User: The target is bacterial single-stranded DNA-binding protein: MAGSVNKVFLMGNLTRDIEVRHISPDTSVAHIGLAVNRRYRTRDGDNREETTFVECEAWGRTGELMSQYLNKGRPVFIEGRLKLDQWQDREGNNRSRLKVVVENFQFVDSKGGDSGGRAGAPAASRSQSETAYEPLEEDDIPF

The starting minibinder is: GYLEEAERRIDEAADEGPAAYEDVLFELLDEAMRRGKVTKRIERKARRALESGLAEDLIEAIREVARALQ

Co-folded model of the target and the binder:
Amino acid sequence: MAGSVNKVFLMGNLTRDIEVRHISPDTSVAHIGLAVNRRYRTRDGDNREETTFVECEAWGRTGELMSQYLNKGRPVFIEGRLKLDQWQDREGNNRSRLKVVVENFQFVDSKGGDSGGRAGAPAASRSQSETAYEPLEEDDIPF
Amino acid sequence: GYLEEAERRIDEAADEGPAAYEDVLFELLDEAMRRGKVTKRIERKARRALESGLAEDLIEAIREVARALQ
Repeated sequence: MAGSVNKVFLMGNLTRDIEVRHISPDTSVAHIGLAVNRRYRTRDGDNREETTFVECEAWGRTGELMSQYLNKGRPVFIEGRLKLDQWQDREGNNRSRLKVVVENFQFVDSKGGDSGGRAGAPAASRSQSETAYEPLEEDDIPF
Repeated sequence: GYLEEAERRIDEAADEGPAAYEDVLFELLDEAMRRGKVTKRIERKARRALESGLAEDLIEAIREVARALQ
């Protein structure tokens, strides 16, 4: 039984605030833009930087937690899988686009620190913000 | 009604790609949620369509939500 692997690991910064959209009262999806930088040195000794932009989506609690604790510009580490969107345009041409489906994420320590503490992502979500996210947690954005 | 408008937007979305289909679906789902019309069947069809990334699945989901709003 040969298996296959579809796994992606990325670390980068959010390009925008996370948009959460609902398909029902119980089910949501978050849309996430990620910028991943690569630094390298040219043969002439110049430092260069290449940025790759990746569109991601996260379903349910994962997306809600990301939205609660992350803002535009913040760093994040994600683990996910590739998904291929496919459609046909009006001229009959096949079109496609890759996205990443987030399966897990971790906060990245960002040295900034008031107290330096990372608020742990609340795996349990204390739900004191069942009505809304608390403003204090923005100040606790990890790292 | 909702179905007629949905068909018009489906035709327009063909040139824009799956994000346009998704926008239509979410707008209809938002209205359906406001009216208490989202059923488990609708939720399942919408989720499967969004997970598949196939335009034909998204179109079918759009039509189903629009019919529920009629």

How does it sit?

Expert: Its second and third helices lie against target strands, with binder Phe26, Leu29 and Met33 around target Ile23 and binder Leu50 on target Trp59. Binder Gly53 and Ala55 pair backbones with target Gln86, while the first helix reaches target Arg90. All structures and binding effects here are a model's estimates, not measurements.

User: What is the expected effect of Gly17Trp/Ala55Met?

Expert: Much weaker predicted binding. Both new side chains rest on target Trp87, but binder positions 53 and 55 lose their backbone hydrogen bonds to target Gln86. The added bulk may pry that pairing apart.

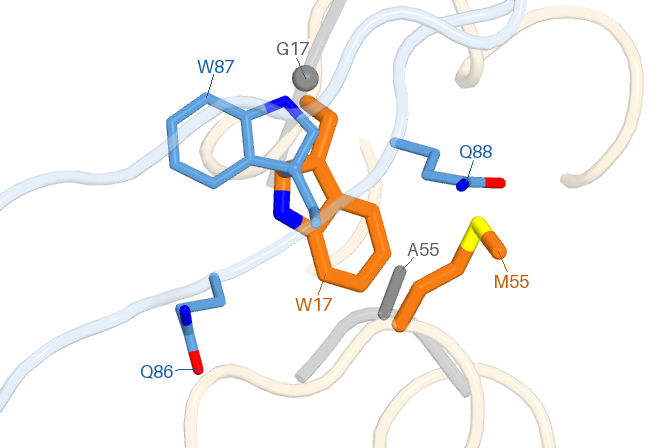
Ala55Met and Gly17Trp near target Gln86 and Trp87, with old side chains gray, new ones orange and target residues blue. Only one of the repeated predictions is pictured each time, with dashes for its possible hydrogen bonds; the text counts only contacts that most of the models share.

User: How does Glu12Gly/Gly17Ala fare against the incumbent?

Expert: Worse, in the prediction. Binder Ala17 packs against target Trp87, while position 12 loses a faint touch on target Arg90. These contacts explain little; glycine may loosen the first helix, or the loop may need its glycine at 17.

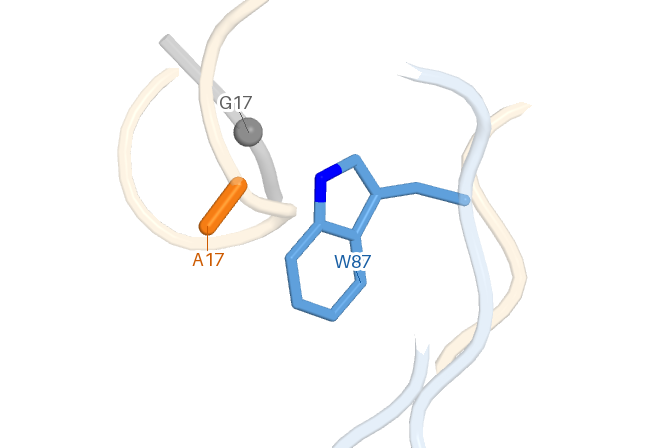
Gly17Ala beside target Trp87.

User: What does Leu29Pro/Glu43Leu do to affinity?

Expert: It lowers predicted affinity sharply, and the pose moves. Binder Glu43, in the third helix, hydrogen-bonds to target Ser24 and Thr27, which leucine cannot do. Pro29 still touches target Ile23 but probably distorts the second helix.

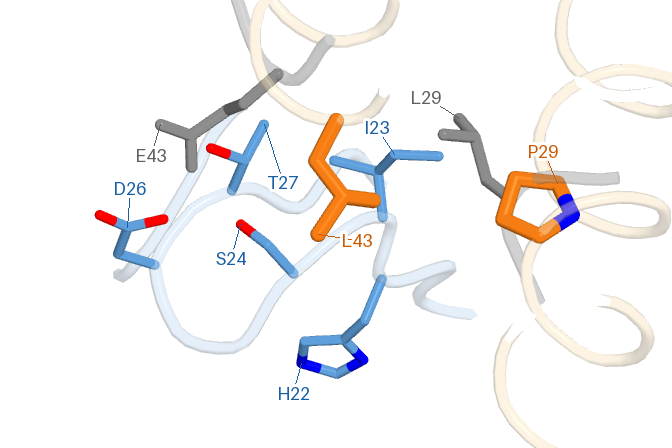
Glu43Leu and Leu29Pro near target Ile23, Ser24 and Thr27.

User: Does Glu43Asp/Ala55Gly compromise binding?

Expert: No, predicted binding is about the same, and the incumbent stays. Binder Asp43 keeps both hydrogen bonds, suggesting a shorter carboxylate suffices. Gly55 gives up packing on target Trp87 but retains the backbone bond to target Gln86.

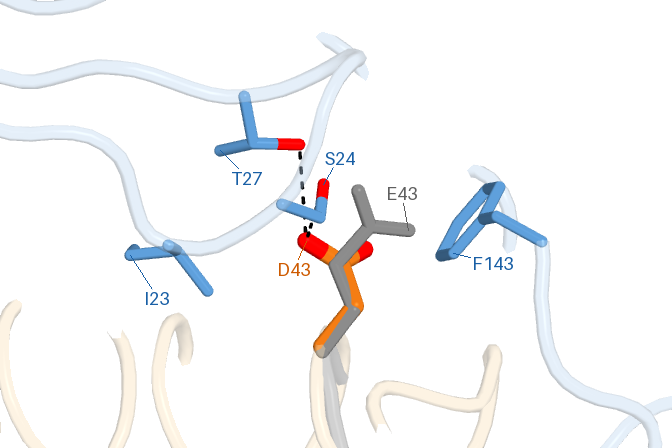
Glu43Asp with target Ile23, Ser24, Thr27 and Phe143.

User: What should I expect from Pro18Ile/Leu50Met/Leu54Tyr?

Expert: Stronger predicted binding, making this mutant the incumbent. Each residue keeps its target partners: Ile18 at the start of the second helix has Asp85 and Trp87, Met50 has Trp59 and Lys83, and Tyr54 has Gln86. Binder Ala14 also gains target Asp89. Flexible methionine may fit the tryptophan better, but no single mutation can be credited.

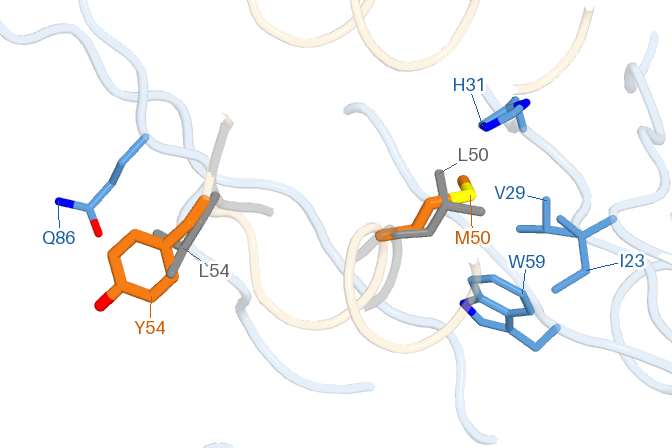
Leu50Met and Leu54Tyr near target Trp59 and Gln86.

User: How does Arg47Val/Tyr54Leu compare with that?

Expert: It is predicted to fare better and becomes the incumbent, retaining Ile18 and Met50. Binder Val47 touches target Ile23 and Trp59 as arginine does, and a small nonpolar residue plausibly suits those greasy neighbors. Position 54 returns to leucine, still against target Gln86, so tyrosine appears dispensable.

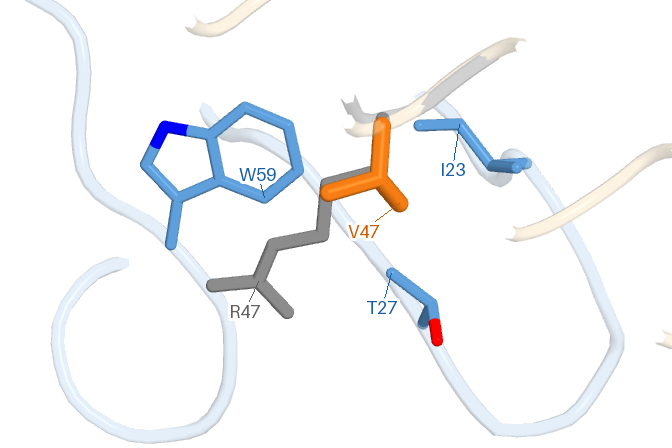
Arg47Val with target Ile23, Thr27 and Trp59.

User: How does Glu43Met/Leu54Lys affect affinity?

Expert: Computed affinity falls steeply. Binder Met43 packs on target Ile23 and Ser24 without glutamate's hydrogen bonds, and Lys54 only grazes target Gln86. The binder shifts, breaking the salt bridge from its Glu22 to target Lys99. Packing seems a poor substitute for polar bonds at 43.

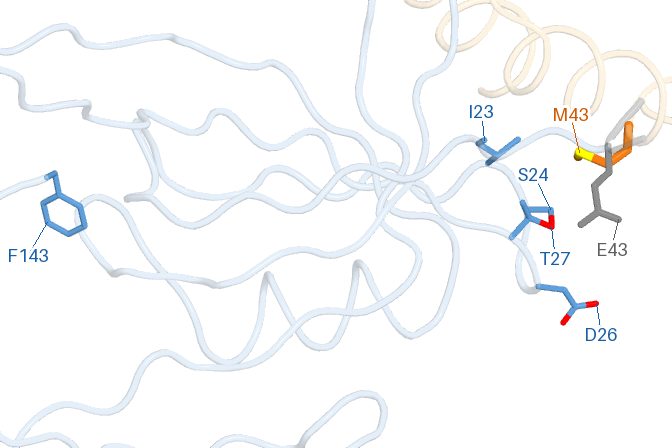
Glu43Met near target Ile23, Ser24 and Thr27.

User: Is binding compromised by Phe26Asn/Lys40Met?

Expert: Yes, severely, the model suggests. Binder Phe26 covers target Arg21, His22, Ile23 and Val29; asparagine reaches only Arg21. In the incumbent, binder Lys40 also holds the target's acidic tail, packing on Asp139 and Phe143 with a backbone bond to Asp139. Met40 lets go, so either loss could matter.

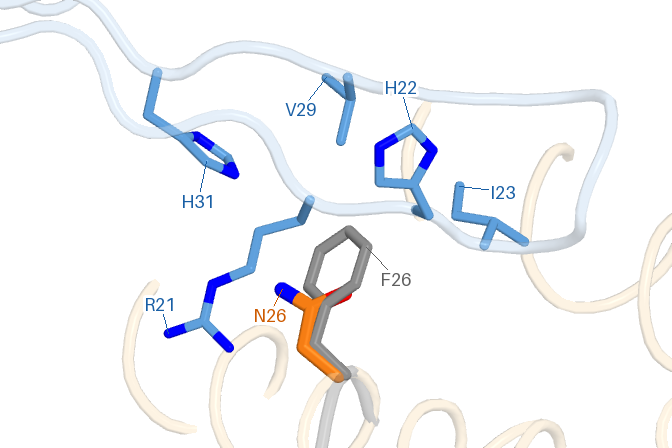
Phe26Asn facing target Arg21, His22, Ile23 and Val29.

User: What is expected of Glu43Ser/Ala46Leu/Ala55Leu?

Expert: Greatly diminished binding is predicted, with no reliable pose from which to read new contacts. Serine may be too short to replace binder Glu43, and the leucines may crowd places where alanines sit against target Ile23 and Trp87.

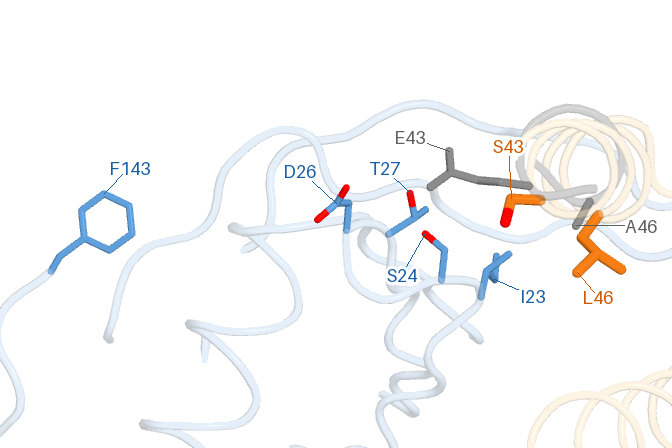
Glu43Ser and Ala46Leu with target Ile23, Ser24 and Thr27.

User: How does Val38Asp/Glu43Tyr/Ala55Leu fare?

Expert: Far worse, as modelled. Binder loop residue Val38 packs on target Ser24 and Phe143 and bonds to the latter's backbone; aspartate makes no lasting contact, perhaps repelled by the acidic tail. Tyr43 packs without hydrogen bonding, and Leu55 loses the backbone bond to target Gln86.

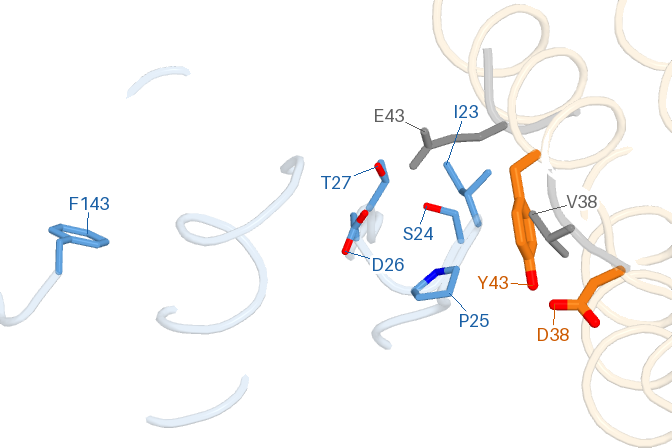
Glu43Tyr and Val38Asp near target Ser24, Pro25 and Phe143.

User: What happens to affinity with Asp15His/Gly17Phe/Glu27Gln?

Expert: It is predicted to drop a long way. Binder His15 loses aspartate's salt bridge to target Arg90, and binder Asp11 loses its bond there too. Phe17 gains packing on target Trp87 and Arg97, while position 27 stays marginal. A side chain at 17 may displace the first helix.

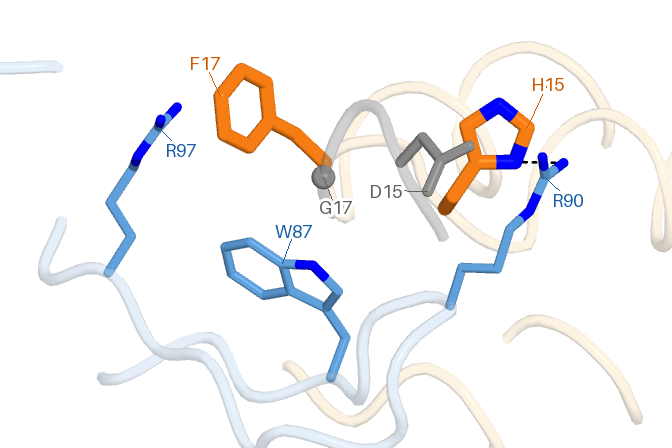
Asp15His and Gly17Phe with target Trp87, Arg90 and Arg97.

User: Does Glu12Lys/Ala14Phe/Arg41Gln hurt binding?

Expert: Yes, predicted binding weakens. Binder Arg41 forms a salt bridge with target Asp140 and a backbone bond with Asp139; neutral glutamine keeps neither, suggesting the tail favors positive charge. In the first helix, Phe14 keeps target Arg90 but loses Asp89, and Lys12 makes no stable contact.

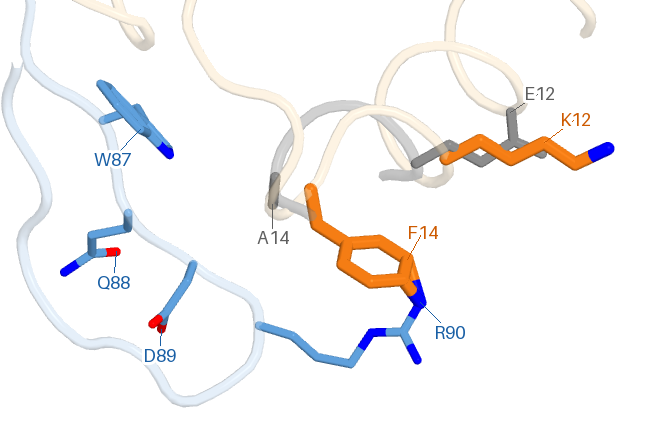
Ala14Phe and Glu12Lys near target Asp89 and Arg90.

User: What effect should Phe26Val/Lys40Gly/Glu51Asp have?

Expert: A large predicted loss of binding. Binder Val26 reaches only target Arg21, apparently too small to replace the ring, and Gly40 releases the tail. Asp51 gains a salt bridge to target Arg81 but sits near the like charge of target Glu57.

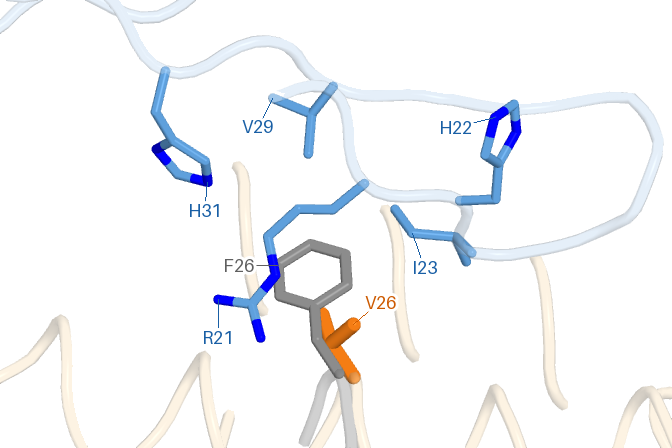
Phe26Val facing target Arg21, Ile23 and Val29.

User: How does Asp15His/Phe26Tyr measure up?

Expert: About equally in the prediction, so the incumbent stands. Binder Tyr26 keeps target Arg21 and trades its other packing for contact and a hydrogen bond with target His31. His15 hydrogen-bonds to target Arg90. That salt bridge thus looks replaceable, pointing suspicion toward Gly17Phe in the earlier His15 mutant.

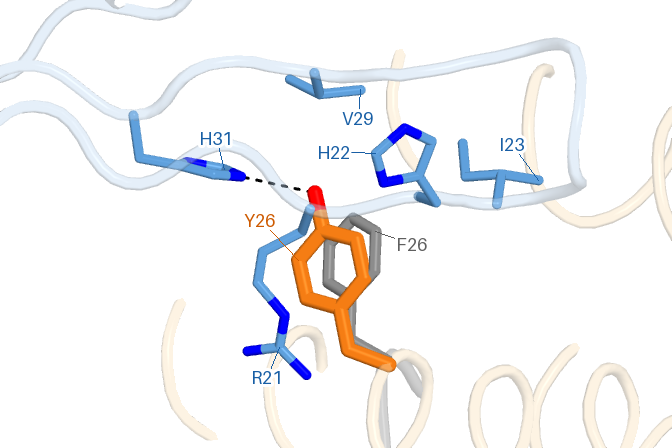
Phe26Tyr with target Arg21, Ile23 and His31.

User: What does Val38Ile/Lys40Gly/Ala55Leu do to affinity?

Expert: It reduces modelled affinity greatly. Binder Ile38 keeps target Ser24 but loses Phe143, and Gly40 leaves the tail. Leu55 retains its backbone bond to target Gln86 here, although neighboring Leu54 loses its packing there. Tail release may therefore contribute alongside bulk at 55.

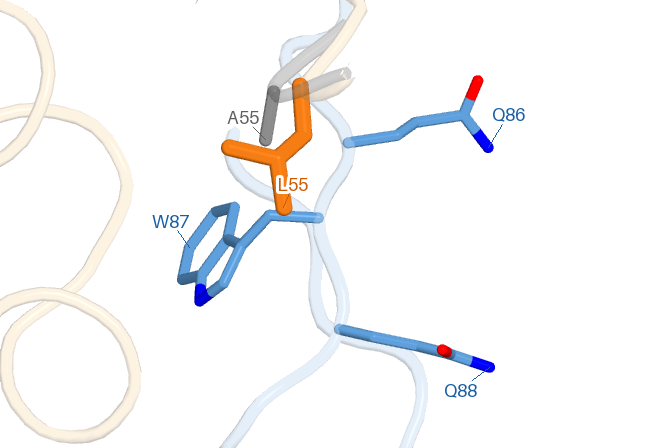
Ala55Leu beside target Gln86, Trp87 and Gln88.

User: Does Asp23Gln/Val38His/Thr39Trp compromise binding?

Expert: Yes, it is expected to weaken it. Binder Gln23 turns a salt bridge with target Arg21 into a hydrogen bond, though binder Asp30 picks up a bridge. His38 moves onto target Pro25, and Trp39 loses threonine's packing on target Asp140, Ile141 and Pro142. Larger loop residues seem to exclude the tail.

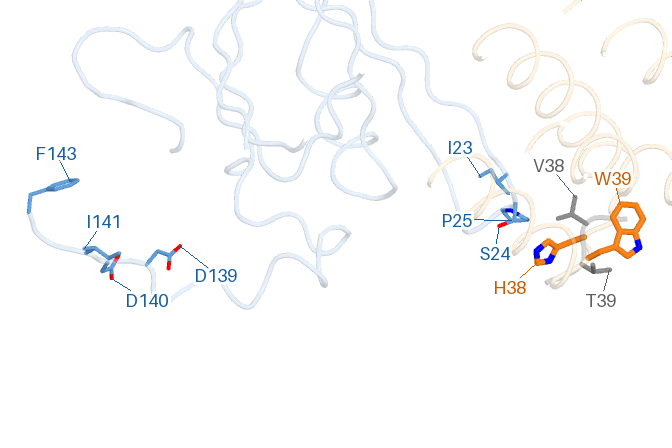
Val38His and Thr39Trp with target Pro25, Asp140 and Phe143.

User: Which design is best overall?

Expert: The one carrying Pro18Ile/Arg47Val/Leu50Met, predicted to bind far better than the start, with a confidently modelled interface: GYLEEAERRIDEAADEGIAAYEDVLFELLDEAMRRGKVTKRIERKAVRAMESGLAEDLIEAIREVARALQ

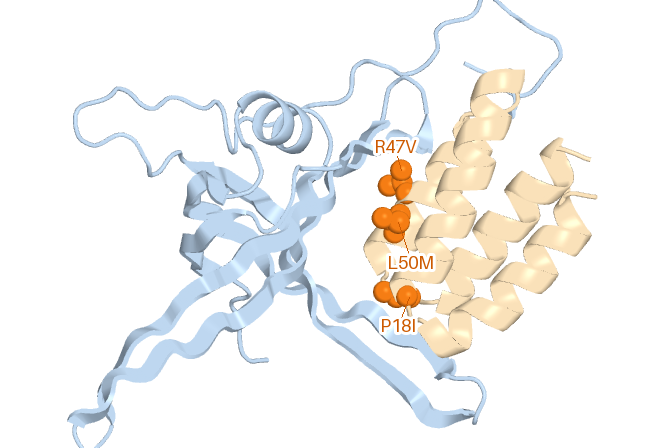
The final complex, target pale blue and binder pale orange, with changed side chains as orange spheres.

User: What does this target want from a binder?

Expert: The predictions favor an aromatic ring at binder position 26 and nonpolar residues at 29, 33, 46, 47 and 50, covering the target surface from Ile23 to Trp59, plus Ile18 against target Trp87. They favor glutamate or aspartate at 43 for target Ser24 and Thr27, and alanine or glycine at 55 beside the backbone pairing with target Gln86. Compact binder residues at 38 and 39, followed by Lys40 and Arg41, suit the acidic tail.

They disfavor replacing binder Gly17, shrinking 26, putting proline at 29, removing the carboxylate at 43, enlarging 55, or stripping the tail's positive partners. Every mutant combines mutations, so these individual preferences remain inferences.